Target: Activator of Hsp90 ATPase homologue 1/2-like C-terminal domain-containing protein, from Alphaproteobacteria.

Target sequence: MSERIEQEEIINASAADIYAALTQADIFREMTGPPAEISADEGGEFSLFGGFITGRNIELVSGVRLVQAWRSKSWDEGVYSVVLFTFEEADGKTLVKLVHTGFPVDQKPHLEEGWHKNYWSNLSQKFG

Starting minibinder: MSLAERFREALARFQAMPPKSQPRFAVRVARHLDEEEFERSLEASDLSEEEKRELRRQFREFKGFARAALAFHPEYDDEEAEALR

Predicted structure:
Amino acid sequence: MSERIEQEEIINASAADIYAALTQADIFREMTGPPAEISADEGGEFSLFGGFITGRNIELVSGVRLVQAWRSKSWDEGVYSVVLFTFEEADGKTLVKLVHTGFPVDQKPHLEEGWHKNYWSNLSQKFG
Amino acid sequence: MSLAERFREALARFQAMPPKSQPRFAVRVARHLDEEEFERSLEASDLSEEEKRELRRQFREFKGFARAALAFHPEYDDEEAEALR
Repeated sequence: MSERIEQEEIINASAADIYAALTQADIFREMTGPPAEISADEGGEFSLFGGFITGRNIELVSGVRLVQAWRSKSWDEGVYSVVLFTFEEADGKTLVKLVHTGFPVDQKPHLEEGWHKNYWSNLSQKFG
Repeated sequence: MSLAERFREALARFQAMPPKSQPRFAVRVARHLDEEEFERSLEASDLSEEEKRELRRQFREFKGFARAALAFHPEYDDEEAEALR
């Protein structure tokens, strides 16, 4: 049975703005620092955090959900996980949920910490 | 035509199609790409060792993407009959 990471944060921005920060290369790069390249289409490739994270988009529903085949550069060739973001906007804020599955089991603690350090921390800092 | 040759053609189509069509295409094609048969056809080919290494890398990446897409969209596996009509 595969391991699973579920995290969520309330971010002080619209779903549209948060979605854009996760899908537009210039915004992602500005928010996180390292180089980022993103083709914001289903099947579009991305390279994030200077190439440490790569993958392809599986499904994009603007402001609603983002699904990615997502991998660390350190994983064996062809090993992809599935990352699901969903966005639930209310009262000028957005509940952003993450479900991450299919990653190598020994990576779980590193990934749980990495989501906080490299995603949630940056989103909260950007949007306040 | 060998499986290695069929995969090379499929990869070219994959790379040339609109990106939003790529996940569905990958799932449908990958189910017909047997790893052992691919390796046998590759070893039987006239490709250089460097070309073989690159094609193996591409094969693994393609199958990995297809598996991730299928895990999220299991219905893509059910659409084969419509694509083949």

All structures and binding changes here come from a computer model, and none is measured in the lab.

## Trial 1: two arginines

In binder helix 4, R57 rests against the target's loop residue E77, and R60 forms a salt bridge with it. What does R57E/R60M do to the starting design?

Prediction: It is expected to reduce affinity, and the model cannot place the binder reliably. Removing two positive charges and adding a negative one beside the target's glutamate probably turns attraction into repulsion. The starting design remains the incumbent.

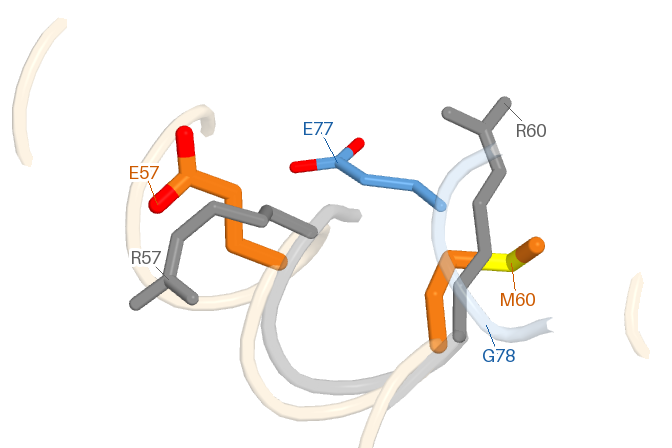
R57E/R60M near target E77 and G78, with old side chains gray, new ones orange and target residues blue. Dashes in these pictures mark polar contacts in a single prediction; some don't hold up in repeat predictions, and the text doesn't count them.

## Trial 2: positions 61 and 67

Binder E61 lies against target Y80 and hydrogen-bonds to it and to the backbone of target G78, which binder R67 only grazes. How does E61Q/R67Y fare?

Prediction: Predicted binding is reduced, with no dependable pose. Neutral glutamine may accept hydrogen bonds less well than glutamate, though the tyrosine could equally be responsible. The incumbent stays.

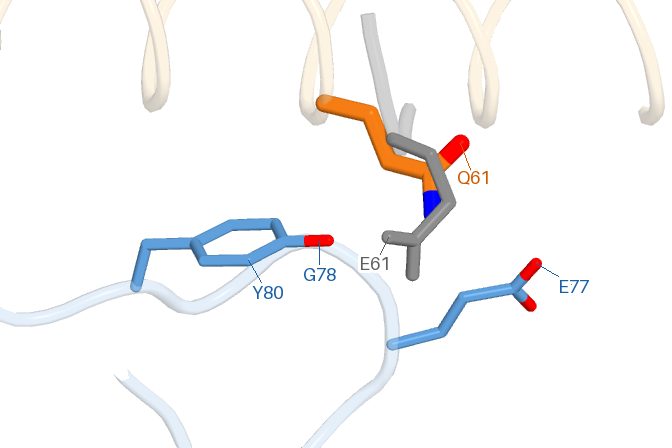
E61Q beside target E77, G78 and Y80.

## Trial 3: a charge and a ring

Binder R60 pairs with target E77, while F72, further along helix 4, covers target I58, E59, V67, V82 and L84. What follows from R60V/F72L?

Prediction: The pair is expected to hurt and is dropped. With the docking uncertain, the lost charge cannot be separated from the altered fit on this mostly hydrophobic patch.

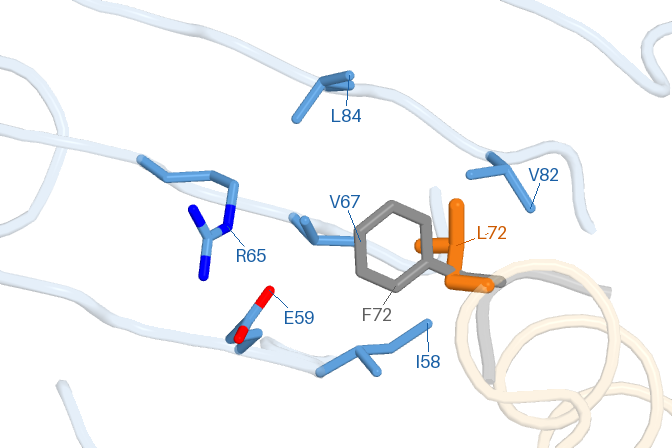
F72L among target I58, E59, V67, V82 and L84.

## Trial 4: positions 22 and 64

Q22 in binder helix 2 hydrogen-bonds to target R56, and G64 in helix 4 brushes target G78 and Y80. What is the effect of Q22S/G64A?

Prediction: This variant is inferior by the score, lacks a trustworthy pose and is set aside. Serine may be too short to reach the target, or alanine's methyl group may crowd the loop.

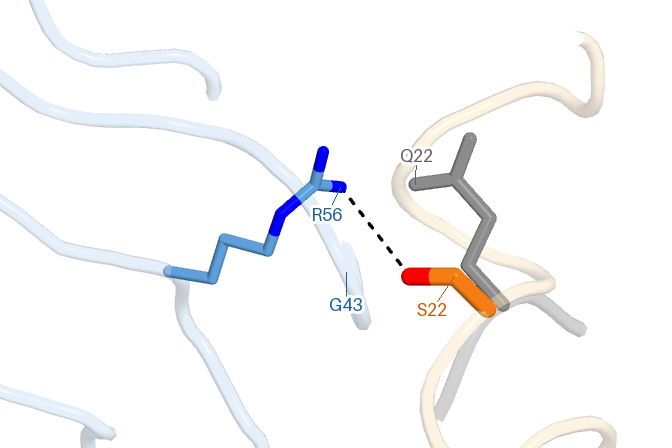
Q22S near target G43 and R56.

## Trial 5: helices 1 and 4

Binder F14, in helix 1, leans on target R56. In helix 4, R57 meets target E77, E61 bonds to target G78 and Y80, and R67 skims that same glycine. How does F14L/R57I/E61Q/R67H compare?

Prediction: The set is predicted to be harmful, and no clear arrangement emerges. It shares E61Q and the loss of R67 with trial 2, making both suspects, but neither is isolated. The incumbent stands.

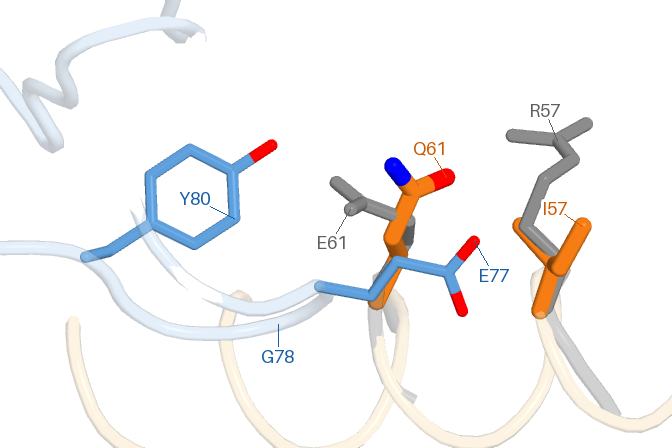
E61Q and R57I beside target E77, G78 and Y80.

## Trial 6: positions 61 and 68

Binder E61 hydrogen-bonds to target G78 and Y80, and binder A68 sits against A69 on a target strand. What does E61D/A68Y do?

Prediction: Predicted binding is reduced, so neither mutation is kept. The pose is unresolved. Aspartate retains the charge, whereas tyrosine adds a large ring where only a methyl group sat, so crowding is a plausible cause.

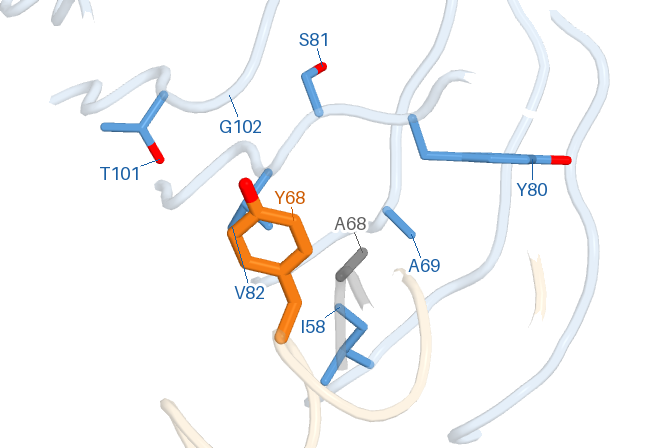
A68Y near target I58, A69, Y80 and V82.

## Trial 7: along helix 4

Binder E61 and G64 face target G78 and Y80, binder A68 meets target A69, and F72 covers the patch around target V67. What comes of E61A/G64D/A68W/F72W?

Prediction: The combination is expected to hurt and is discarded, with no convincing complex modelled. Two tryptophans may overfill the interface, and alanine cannot supply the side-chain hydrogen bonds of binder E61.

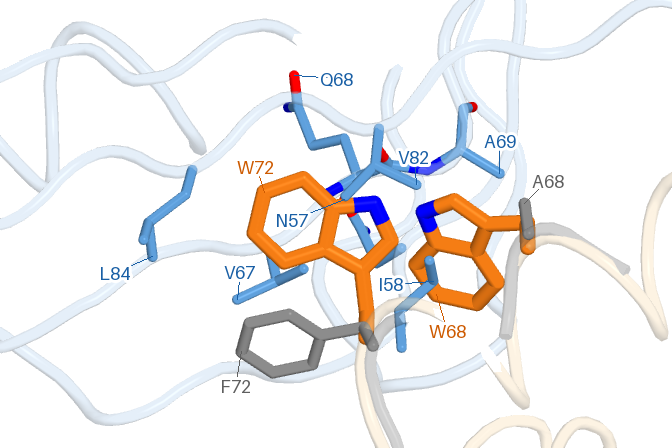
A68W and F72W near target I58, V67, A69 and V82.

## Trial 8: positions 65 and 69

Binder F65 presses on target R56 and A69, while the binder's own A69 just reaches target I58. How does F65G/A69T perform?

Prediction: It is expected to reduce affinity, and the binder's placement becomes doubtful. Glycine removes the whole ring and tends to loosen helices, a likely explanation, although threonine may contribute. The incumbent is retained.

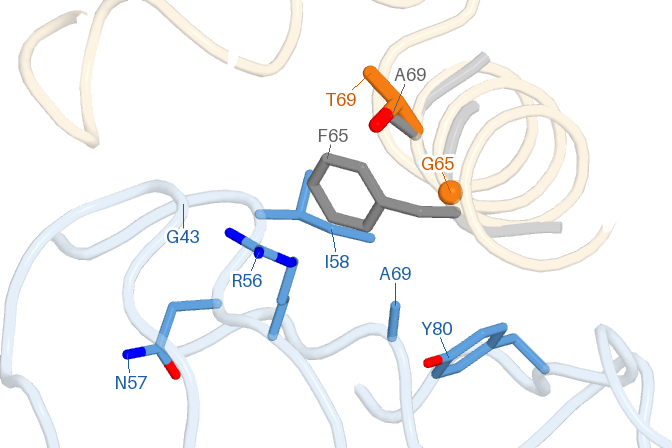
F65G/A69T near target R56, I58, A69 and Y80.

## Trial 9: leucine at 68

Binder A68 touches target A69 with its methyl group. What happens with A68L alone?

Prediction: Leucine is predicted to be harmful and is not adopted. No reliable pose results. As with tyrosine and tryptophan here, the helix probably lies too close to the target's strand for the extra bulk.

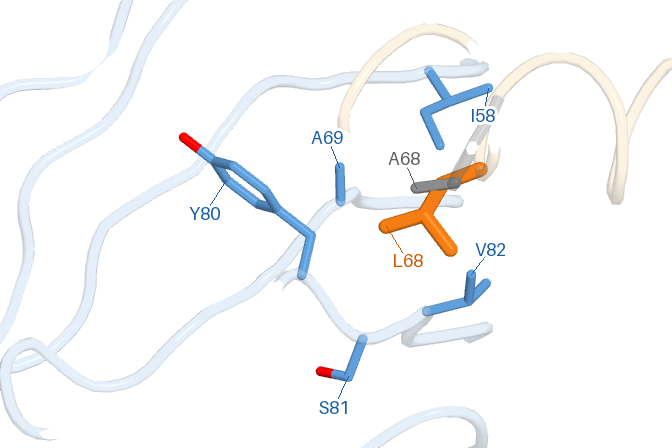
A68L near target I58, A69, Y80 and V82.

## Trial 10: valine at 72

Binder F72 spreads over target I58, E59, V67, V82 and L84. What happens with F72V alone?

Prediction: It is expected to enhance affinity greatly and gives a new incumbent. Valine keeps target I58, V67 and V82 while releasing E59 and L84. A compact hydrophobic group may let the helix settle better against the strands, even though it touches less.

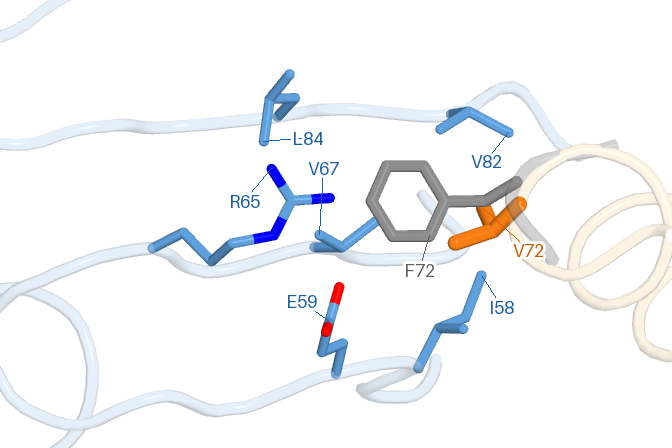
F72V among target I58, E59, V67, V82 and L84.

## Trial 11: two leucines

Binder R60 forms its salt bridge with target E77, and V72 nestles against target I58, V67 and V82. How does R60L/V72L compare?

Prediction: Predicted binding is sharply reduced, and the model cannot settle on a pose. As in trial 3, the charge at 60 disappears while leucine occupies 72, so either could be responsible. The incumbent keeps R60 and V72.

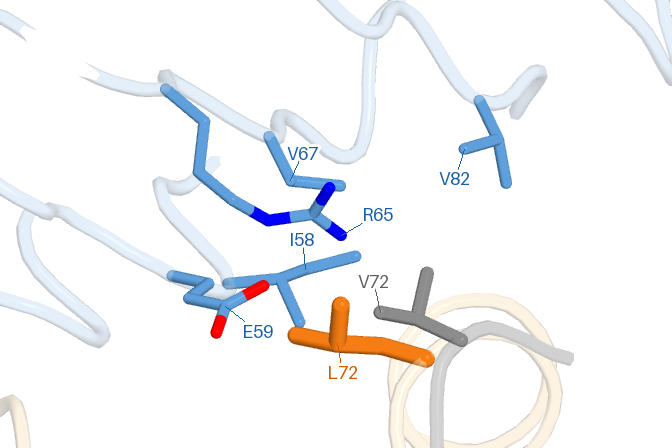
V72L near target I58, V67 and V82.

## Trial 12: two prolines

P19 and P23 in binder helix 2 both rest on target G43. What does P19K/P23L do?

Prediction: The pair is expected to help, and both mutations enter the incumbent. K19 still meets target G43, while L23 extends to target E42 and I58 as well. Wider hydrophobic packing may explain the gain, as may a positive charge near an acidic stretch of the target.

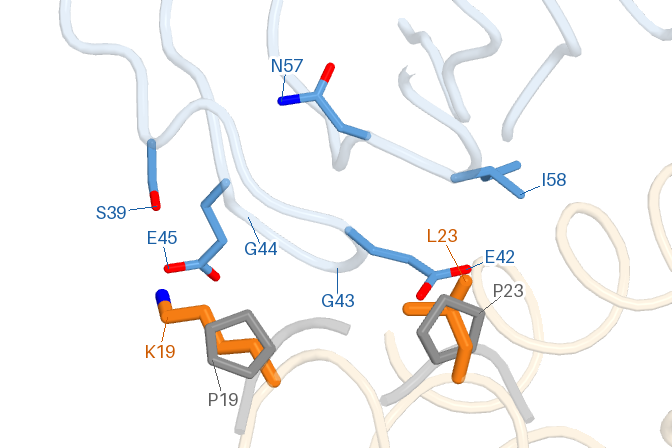
P19K/P23L near target S39, E42, G43, E45 and I58.

## Trial 13: positions 68 to 72

Binder A68 meets target A69, binder A69 grazes target I58, A71 has no consistent partner, and V72 touches target I58, V67 and V82. What follows from A68V/A69F/A71L/V72I?

Prediction: The variant is far inferior by the score and is dropped. V68 adds target Y80, F69 rests on target I58, I72 keeps valine's partners and L71 finds none. Binder F14 loses target R56, suggesting that the combined bulk shifts the binder.

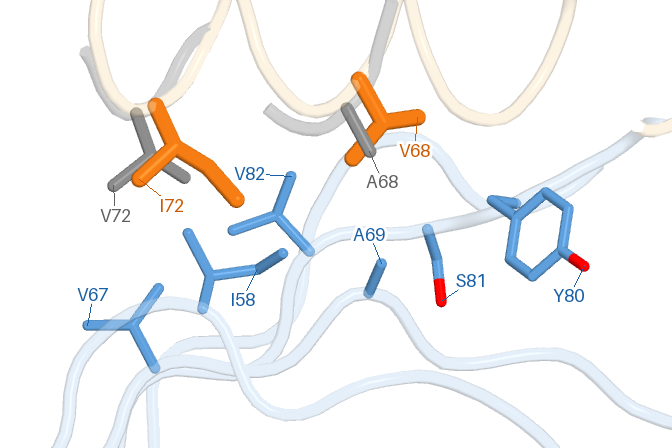
A68V and V72I near target I58, V67, A69, Y80 and V82.

## Trial 14: positions 23 and 72

Binder L23 lies against target E42, G43 and I58, and V72 against target I58, V67 and V82. How does L23A/V72I fare?

Prediction: Predicted binding is reduced, so the incumbent holds. A23 loses steady contact with the target, while I72 retains the same partners. The missing leucine is the likelier cause, although isoleucine is never tested alone.

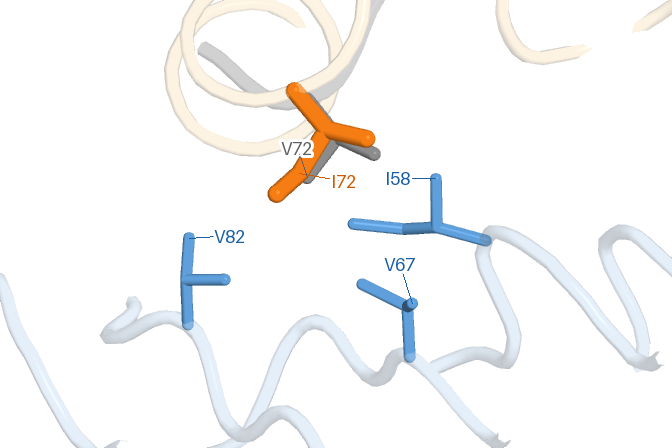
V72I beside target I58, V67 and V82.

## Trial 15: helix 3

Binder S41, in helix 3, makes no lasting contact with the target. What is the effect of S41A?

Prediction: Predicted binding is essentially unchanged, and the incumbent keeps serine. Alanine also stays clear of the target, which probably explains why the lost hydroxyl matters so little.

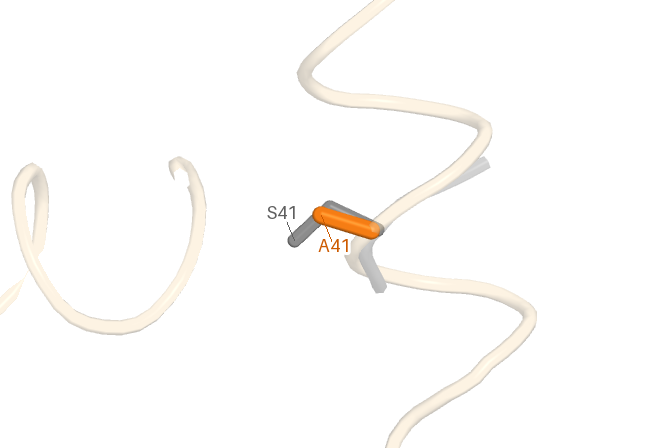
S41A, with no target residue close enough to draw.

## Trial 16: aspartate at 65

Binder F65 lies against target R56 and A69. What does F65D do?

Prediction: It is expected to reduce affinity severely and is not kept. No credible pose remains. Although aspartate could in principle pair with the arginine, this site seems to need a broad nonpolar surface, consistent with trial 8.

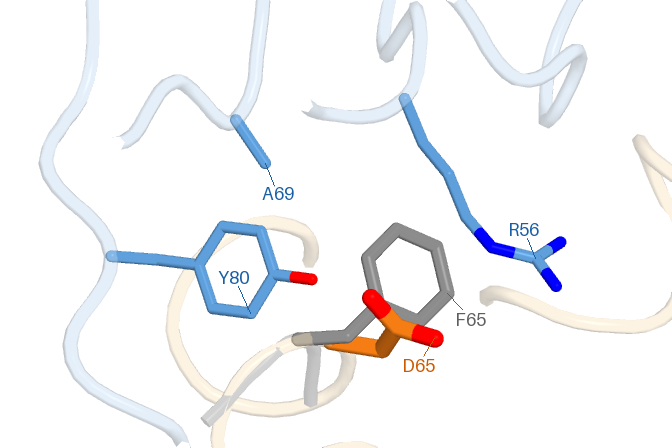
F65D near target R56, A69 and Y80.

## Trial 17: positions 60 and 61

Binder R60 forms a salt bridge with target E77, and E61 hydrogen-bonds to target Y80 and the G78 backbone. How does R60K/E61D compare?

Prediction: It is superior by the score and becomes the incumbent. K60 touches target E77 without the salt bridge, and D61 keeps its bond and packing with target Y80 but loses G78. These contacts do not explain the gain. Both charges survive, and E61D now looks the less likely culprit in trial 6.

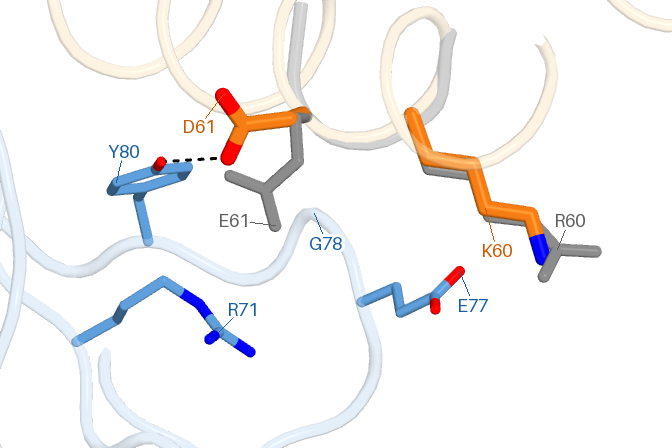
R60K/E61D near target R71, E77, G78 and Y80.

## Trial 18: helices 2 and 4

Binder K20 brushes target E42, and F65 touches target R56, A69 and Y80. Binder A68 meets target A69, and binder A69 skims target I58. What comes of K20N/F65D/A68M/A69M?

Prediction: The set is expected to hurt badly, leaving the docking uncertain and the incumbent in place. F65D, strongly unfavorable alone in trial 16, could account for this, and methionine at 68 may add crowding.

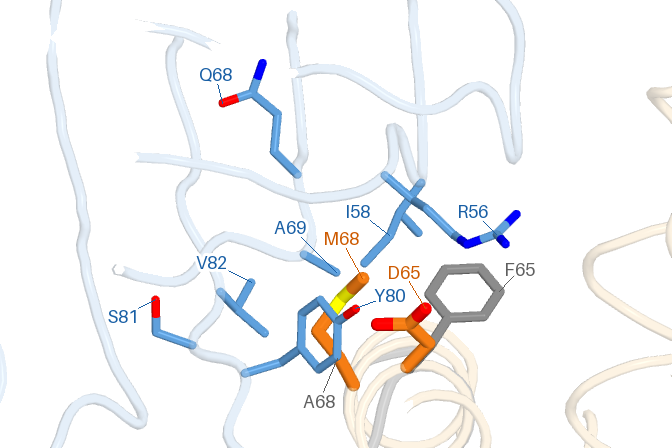
F65D and A68M near target R56, I58, A69, Y80 and V82.

## Trial 19: helices 1, 2 and 4

Binder F14 rests on target R56, Q22 grazes target G43 and R56, L23 meets target E42, G43 and I58, and binder A69 just reaches target I58. What does F14Y/Q22L/L23I/A69P do?

Prediction: Predicted binding is improved, and all four mutations are carried forward. Y14 loses steady contact, L22 brushes target R56, I23 keeps leucine's partners and P69 settles on target I58.

Elsewhere, binder K20 gains packing with target E42, F65 reaches target I58, and R67 hydrogen-bonds to the target's Y80 backbone, while V72 releases target I58 and V82. The binder appears to reseat itself, and no single mutation can be credited.

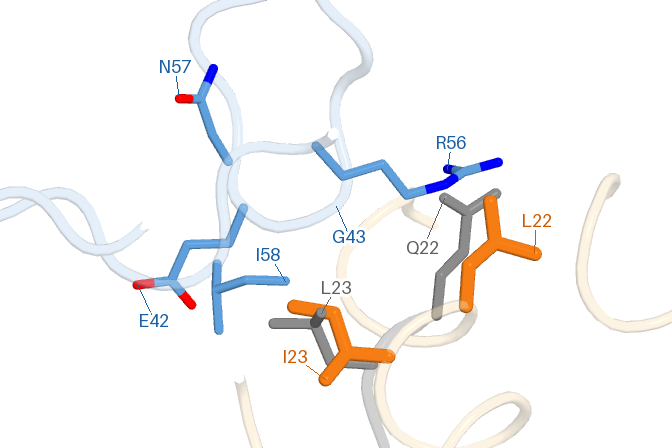
Q22L and L23I near target E42, G43, R56 and I58.

## What this target wants

The best design carries F14Y/P19K/Q22L/P23I/R60K/E61D/A69P/F72V relative to the start. Its predicted binding is greatly improved, and its interface is modelled with confidence.

Final sequence: MSLAERFREALARYQAMPKKSLIRFAVRVARHLDEEEFERSLEASDLSEEEKRELRRQFKDFKGFARAPLAVHPEYDDEEAEALR

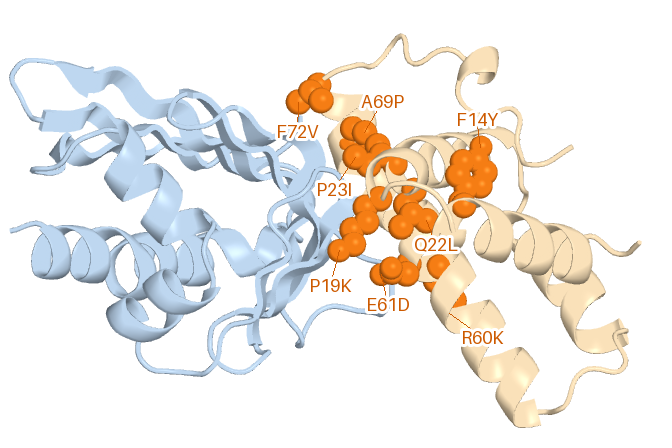
The final complex, with the target pale blue, the binder pale orange and side chains that differ from the start as orange spheres.

Along binder helix 4, the predictions favor close hydrophobic packing on the target's strands. That means phenylalanine at 65 against target R56, I58 and Y80, alanine at 68 against target I58, A69 and V82, and compact valine at 72 against target V67. Binder P69 and A71 add contacts with target I58 and V82, respectively.

Beside the target's loops, they favor positive residues at binder 57 and 60 near target E77, and an acid at 61 bonding to target Y80, even though D61 lies near the like charge of target E45. Binder R67 reaches the backbones of target Y80 and G102. In helix 2, K19 hydrogen-bonds to target S39, K20 pairs with target E42, and leucine or isoleucine at 23 suits target G43 and I58. Most of these preferences come from combined mutations and are tentative.

The predictions most clearly disfavor aspartate at binder 65 and extra bulk at 68. Variants that remove the charge at 60 or 61, or shrink 23 to alanine, also score worse, though always alongside other mutations.